The target was gas vesicle synthesis protein GvpO from Clostridium, possibly a single domain of it: MLMVSIINSVNKFFEEVLEEKCRILGVVKDGENWKSICEVQIDPEYTTRKGIGDMVEIYNVYLDDKQEIVGYEVVSTQRRAMENNGFI

The starting binder was a nanobody (VHH): QVQLQESGGGLVQAGDSLRLSCAASGRTSSIIYMGWFRQAPGKEREFVAGIWPKFPSTHYADFVKGRFTISRDNVKNTVYLQMNSLKPEDTAVYYCAAAAGSFLVLLGDSYDYWGQGTQVTVSS

Folding the sequences together gives this model.
């Protein structure tokens, strides 16, 4: 399944290249190409010491029409629990 | 900082081969991708080939058509571009580039480090 293949490639990229575990928030098609939106948890020891909830970096990972990773960027730092906790 | 040094350029005849080298020095552990770009007189710089040091994937521009092969020696922090079946239209300055953070493979402006370039001239 194409979507499963993209998810597996992105997870492997984070593990092997960036040495981080990611949570894939979504995969969207962009013309013939793909974009995966991913989050990586920032140092939980630091955020716990500062009394801050979970902090994440948001990544865009770009894949071509052959599902090869052709780039990535860090787009923001966000509080993951902020949106959910603000709801509750 | 990272410094990149290209070598192996020169004047050859159509059909010949050349091997370009790009040696990286400095904080080379920060490098996540290395690529080759080229620029002919009066043209925009264009992507040629690229490789991930830590991921089994390579990329080639369509015009390469299997004539060029990128490879790496991680012990020497060196990337090679083997160029076979050279044509006059391959004449250009060839640049090595490296990314250490966010980047797009095909977009030269997104690369963090550049060499000074090496001239490749292919006569008919």
């Amino acid at each position: 399944m194409l979507m499963v293949s993209i998810i597996n490639s992105v997870n492997k990229f984070f593990e092997e290249v960036l040495e981080e575990k990611c949570r894939i928030l979504g995969v969207v098609k962009d013309g013939e190409n793909w974009k995966s939106i991913c989050e990586v948890q920032i140092d939980p020891e630091y955020t716990t010491r500062k009394g801050i909830g979970d902090m994440v970096e948001i990544y865009n990972v770009y894949l071509d029409d052959k599902q090869e990773i052709v780039g990535y960027e860090v787009v923001s730092t966000q509080r993951r629990a902020m949106e959910n906790n603000g709801f509750i | 900082q990272v410094q990149l040094q290209e070598s192996g350029g020169g004047l050859v005849q159509a059909g010949d081969s050349l091997r370009l080298s790009c040696a990286a020095s400095g904080r080379t552990s920060s490098i996540i991708y290395m690529g080759w770009f080229r620029q002919a007189p009066g043209k925009e710089r264009e992507f040629v080939a690229g490789i991930w040091p830590k991921f089994p994937s390579t990329h080639y521009a369509d015009f390469v058509k299997g004539r060029f092969t990128i490879s790496r020696d991680n012990v020497k922090n060196t990337v090679y571009l083997q160029m076979n079946s050279l044509k006059p239209e391959d004449t250009a300055v060839y640049y090595c580039a490296a990314a250490a953070g966010s980047f797009l493979v095909l977009l030269g402006d997104s690369y963090d480090y550049w060499g000074q370039g090496t001239q490749v001239t292919v006569s008919s």

The site on GvpO combined a helical surface, including Phe13 and Val17, with a strand running from Val70 to Val74 and the loop residues Glu68 and Ile69 just before it. The nanobody's CDR2 loop lay against the helical surface and these loop residues, while CDR3 paired with the strand through backbone hydrogen bonds. Residues are numbered sequentially along each chain, rather than by an antibody scheme.

Every structure and binding outcome described here was computed, not measured. Each variant was made from the template, meaning the best design up to that point.

## Variant 1: Phe103 to Val

Mutating Phe103 to Val in CDR3 was predicted to strengthen binding. The phenylalanine had rested against target Tyr72, and valine gave up that packing while keeping the backbone hydrogen bond to it. Binder Trp52 left target Val17, met Tyr72 and gained a hydrogen bond to the Ile69 backbone, so the smaller residue may have let it settle better. This variant became the template.

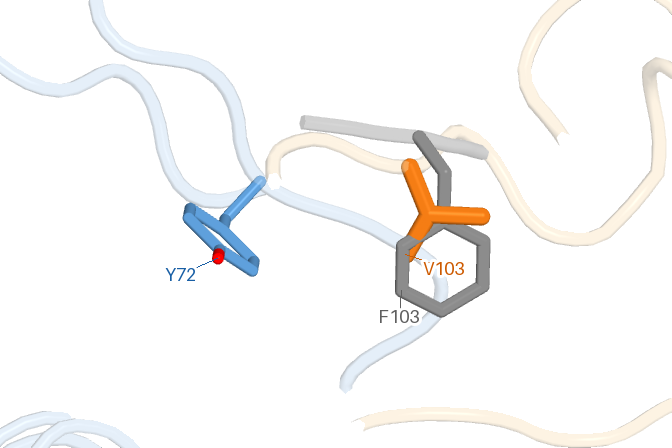
Phe103 to Val beside target Tyr72, with the old side chain in gray, the new one in orange and the target in blue. The close-ups each come from a single predicted structure, whose polar contacts are dashed; the text goes by what most predictions agree on, which may be fewer bonds.

## Variant 2: Val105 to Leu

Changing Val105 to Leu in CDR3 brought a predicted loss. Both residues packed against target Val70 and paired with its backbone. Elsewhere, binder Trp52 lost its hydrogen bond to target Ile69, which may have outweighed several gains, including a salt bridge from binder Lys54 to target Glu19.

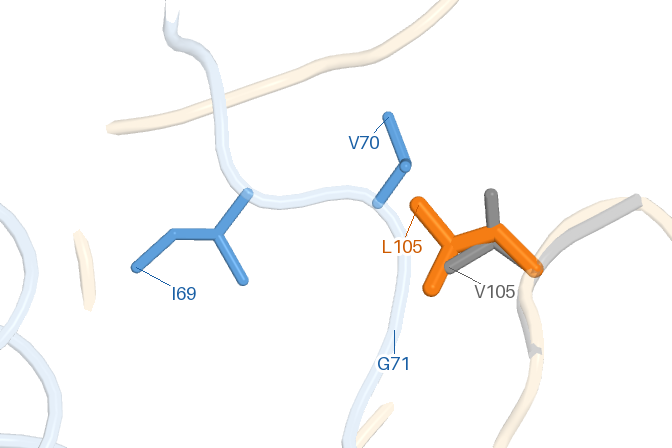
Val105 to Leu, with target Ile69, Val70 and Gly71.

## Variant 3: Ser102 to Glu

The CDR3 mutation Ser102 to Glu was expected to reduce affinity. Serine had lain against target Glu73, whereas glutamate found no lasting partner and the nanobody bound in a different pose. Repulsion between the two negative charges was a plausible cause.

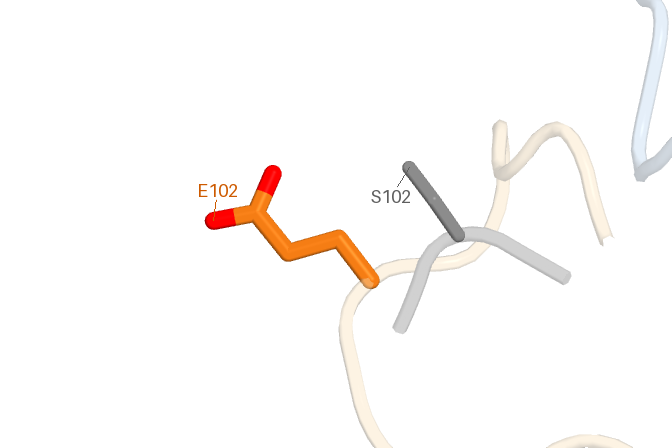
Ser102 to Glu, with the earlier binder superimposed on the variant's pose.

## Variant 4: Phe55 to Val

Predicted binding was reduced by Phe55 to Val in CDR2. The ring had covered target Lys12, Phe13, Val17 and Ile69, but valine only grazed Glu16 and Val17. Binder Ser57 also lost its hydrogen bond to target Glu68. Valine was probably too short to fill this largely hydrophobic patch.

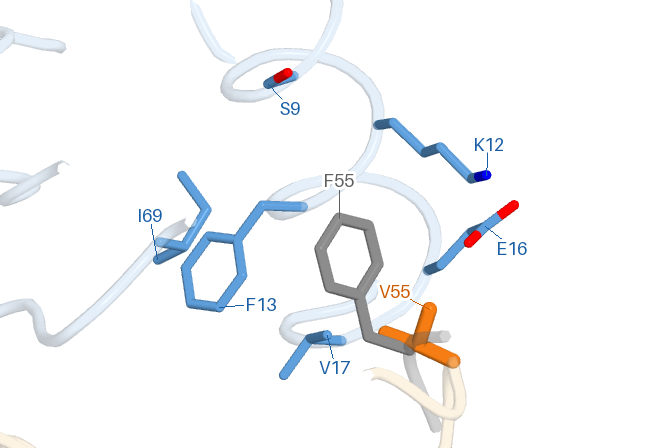
Phe55 to Val, with target Lys12, Phe13, Glu16, Val17 and Ile69.

## Variant 5: Gly101 to Ala

Gly101 to Ala, in CDR3, was predicted to weaken binding. The glycine backbone had formed a hydrogen bond with target Tyr72, which alanine merely brushed. Glycine can adopt backbone angles that other residues resist, and the loop may have needed that freedom.

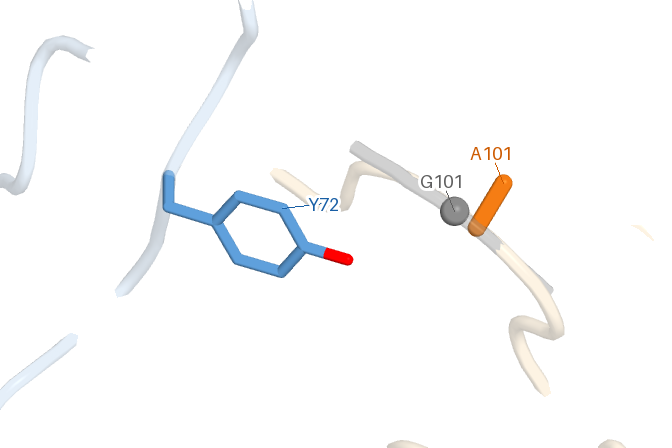
Gly101 to Ala beside target Tyr72.

## Variant 6: Val105 to Asn

Mutating Val105 to Asn caused a large predicted loss. Valine had both packed against and hydrogen-bonded to target Val70, but this variant could not be placed reliably on GvpO. A polar amide was presumably a poor partner for that hydrophobic side chain.

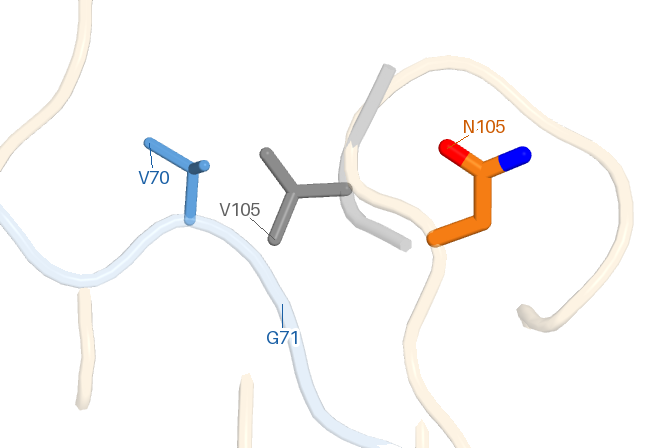
Val105 to Asn, with target Val70 and Gly71.

## Variant 7: Val105 to Phe

Val105 to Phe was expected to reduce affinity sharply. No trustworthy binding arrangement emerged, so the new contacts could not be read. Hydrophobicity alone seemed insufficient beside target Val70, where a rigid ring may have been too bulky.

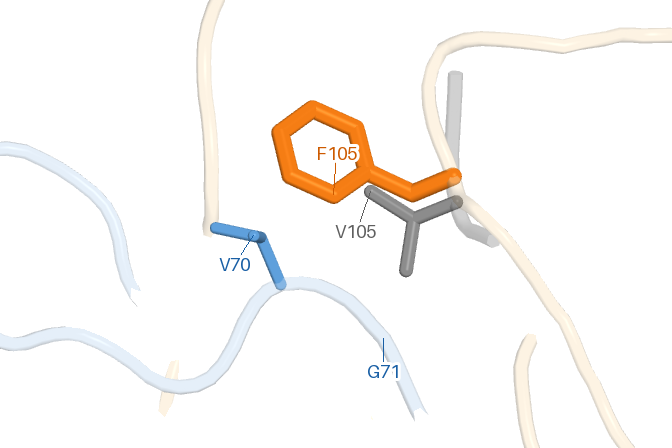
Val105 to Phe, with target Val70 and Gly71.

## Variant 8: Val103 to Gly

Predicted binding was improved by Val103 to Gly. The backbone hydrogen bond with target Tyr72 survived, and other binder residues gained packing: Trp52 on target Val70, Ser102 on target Tyr72 and Leu104 on target Gly71. Removing the side chain apparently let the loops sit closer to the strand. This variant became the template.

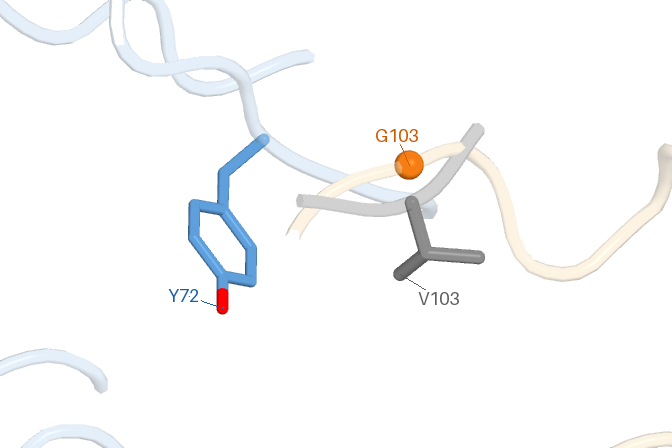
Val103 to Gly beside target Tyr72.

## Variant 9: Val105 to Leu

On the Gly103 template, Val105 to Leu gave a predicted gain. Leucine kept the packing and backbone pairing with target Val70. Binder Ser57 gained packing on target Glu68 and Ile69 and took over from binder His59 in hydrogen bonding to the Ile69 backbone, while binder Leu106 left target Val70.

The same mutation had been unfavorable alongside Val103, so its effect depended on position 103, perhaps because glycine left room for the interface to adjust. Leu105 was carried forward in the new template.

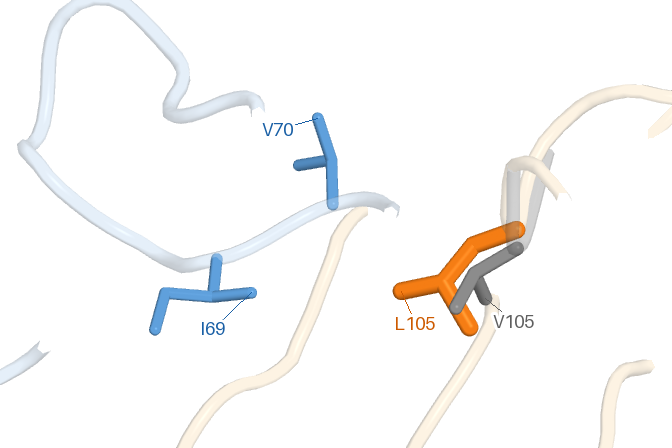
Val105 to Leu, with target Ile69 and Val70.

## Variant 10: Asp109 to Gly

Asp109 to Gly, in CDR3, was predicted to weaken binding greatly. The aspartate had no stable contact with GvpO, yet the variant's placement became uncertain. The contacts did not explain this, though Asp109 may have supported the loop's shape.

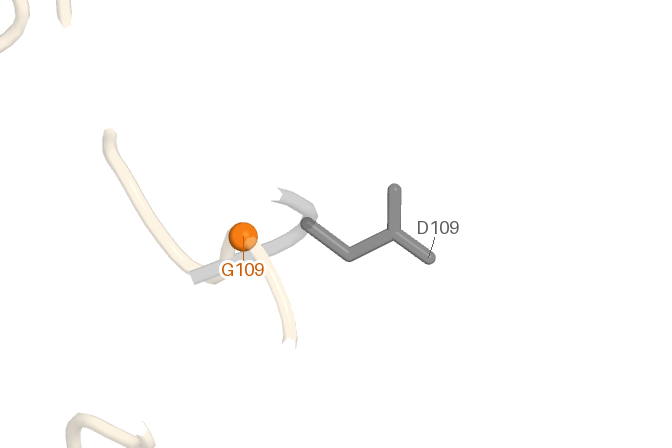
Asp109 to Gly, with no target residue near enough to show.

## Variant 11: Ser57 to Leu

A large predicted loss followed Ser57 to Leu in CDR2. Serine had nestled against target Glu68 and Ile69, hydrogen bonding to the former and to the backbone of the latter. With leucine, the complex could not be modelled confidently. The missing hydroxyl and the extra bulk were both plausible causes.

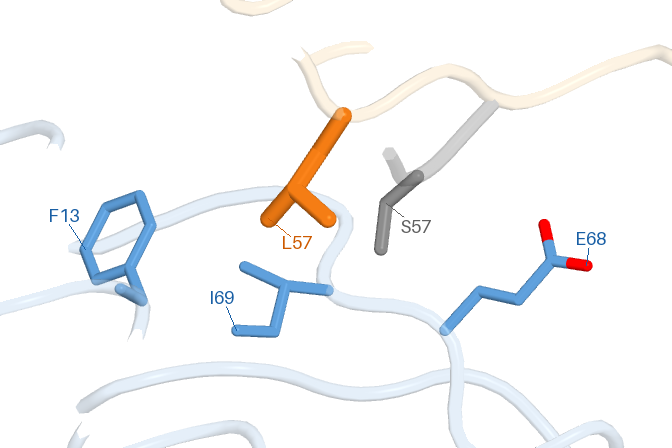
Ser57 to Leu, with target Phe13, Glu68 and Ile69.

## Variant 12: Ala100 to Ile

Ala100 to Ile, in CDR3, left predicted binding essentially unchanged. Neither residue engaged GvpO consistently, so the added hydrophobic surface seemingly had nothing on the target to bury. The template kept alanine.

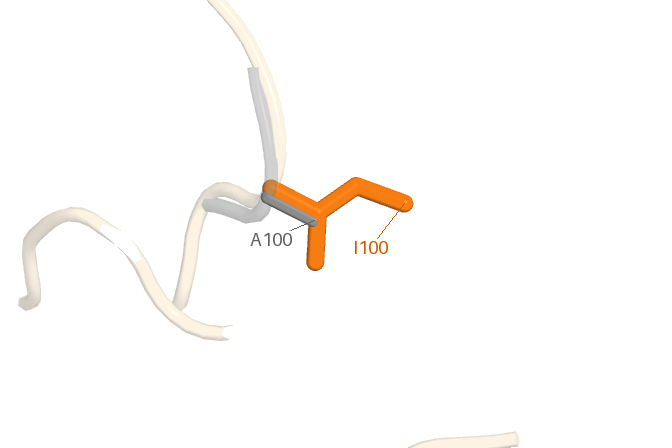
Ala100 to Ile, with no target residue near enough to show.

## Variant 13: Tyr33 to Ala

The CDR1 mutation Tyr33 to Ala was expected to reduce affinity. Neither side chain had a lasting contact with the target, leaving no direct explanation. The ring may have braced the nanobody's binding loops.

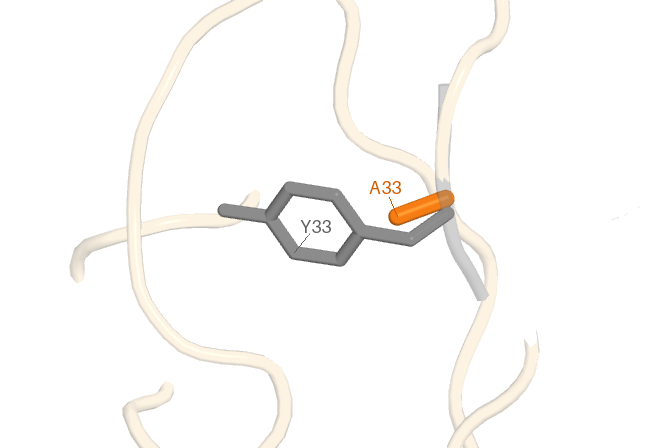
Tyr33 to Ala, with no target residue near enough to show.

## Variant 14: Phe55 to Tyr

Predicted binding was greatly reduced by Phe55 to Tyr. Tyrosine kept most of the ring's packing and formed a hydrogen bond to the backbone of target Ser9, but the pose shifted. Binder Ser57 lost its packing on target Glu68 and Ile69, and binder Ser102 lost its backbone hydrogen bond to target Tyr72. Accommodating one hydroxyl appeared to cost more than its new bond returned.

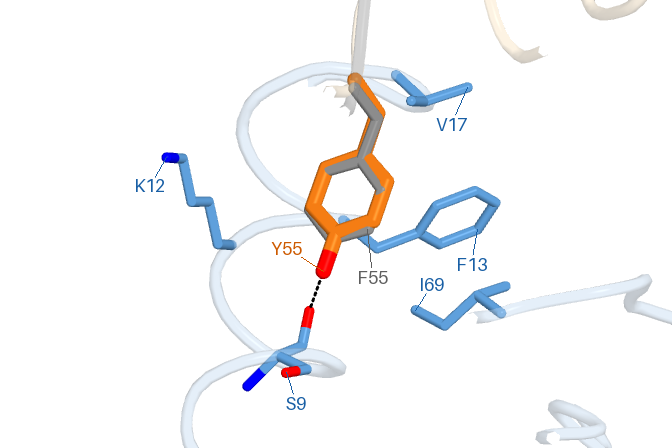
Phe55 to Tyr, with target Ser9, Lys12, Phe13, Val17 and Ile69.

## Variant 15: His59 to Met

His59 to Met, in CDR2, produced a large predicted loss. Histidine had hydrogen-bonded to target Asp64 and packed against both it and target Val70, whereas the methionine variant had no dependable pose. A flexible, nonpolar chain probably could not replace a polar ring beside that acid.

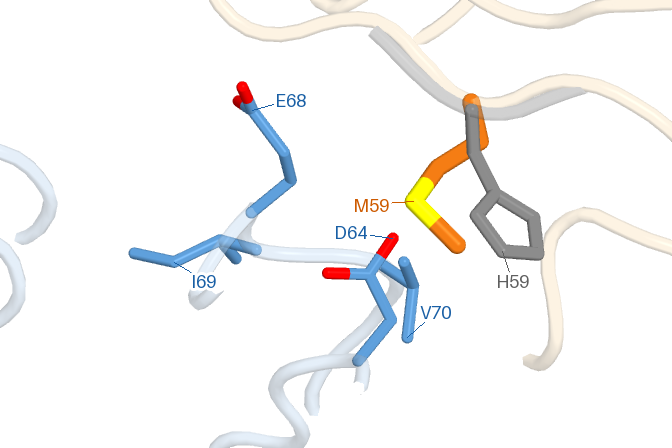
His59 to Met, overlaid on the template's pose, with target Asp64, Glu68, Ile69 and Val70.

## Variant 16: Trp52 to Phe

Mutating Trp52 to Phe in CDR2 was predicted to weaken binding. Phenylalanine still touched target Phe13, Ile69 and Val70, but no longer reached Gly71 or Tyr72. Lacking the indole NH, it also lost the hydrogen bond to the Ile69 backbone. Both the size and the donor group of tryptophan likely mattered.

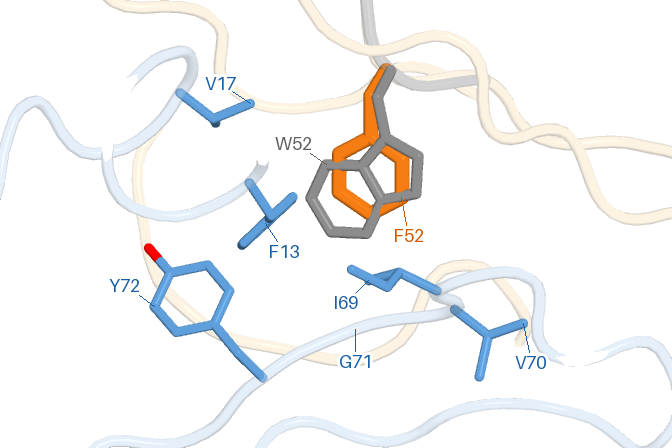
Trp52 to Phe, with target Phe13, Val17, Ile69, Val70, Gly71 and Tyr72.

## The final design

The best design was variant 9, carrying Phe103 to Gly and Val105 to Leu, with predicted binding far stronger than at the start: QVQLQESGGGLVQAGDSLRLSCAASGRTSSIIYMGWFRQAPGKEREFVAGIWPKFPSTHYADFVKGRFTISRDNVKNTVYLQMNSLKPEDTAVYYCAAAAGSGLLLLGDSYDYWGQGTQVTVSS

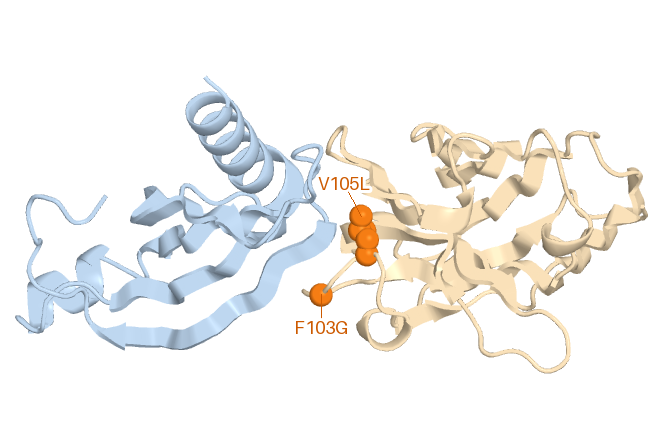
The final complex, with GvpO in pale blue, the nanobody in pale orange and the side chains that differ from the start as orange spheres.

## What GvpO wanted from a binder

In CDR2, the predictions favored two aromatic anchors: Trp52, bridging target Phe13 and the strand, and Phe55, covering the hydrophobic helical patch. Next to them they favored polar hydrogen-bonding residues, with a small Ser57 at target Glu68 and Ile69, and His59 at target Asp64.

In CDR3, they favored close backbone pairing with target Val70 and Tyr72. That meant glycine at binder positions 101 and 103 and an aliphatic residue at 105, where leucine beat valine only once Gly103 was present. Binder Leu104 packed against target Tyr62 and Gly71 but was never varied.

The predictions disfavored shrinking either anchor, adding a hydroxyl at binder position 55, or placing leucine at 57, methionine at 59, glutamate at 102, or an amide or aromatic ring at 105. They also favored keeping binder Tyr33 and Asp109, although neither made steady contact with the target.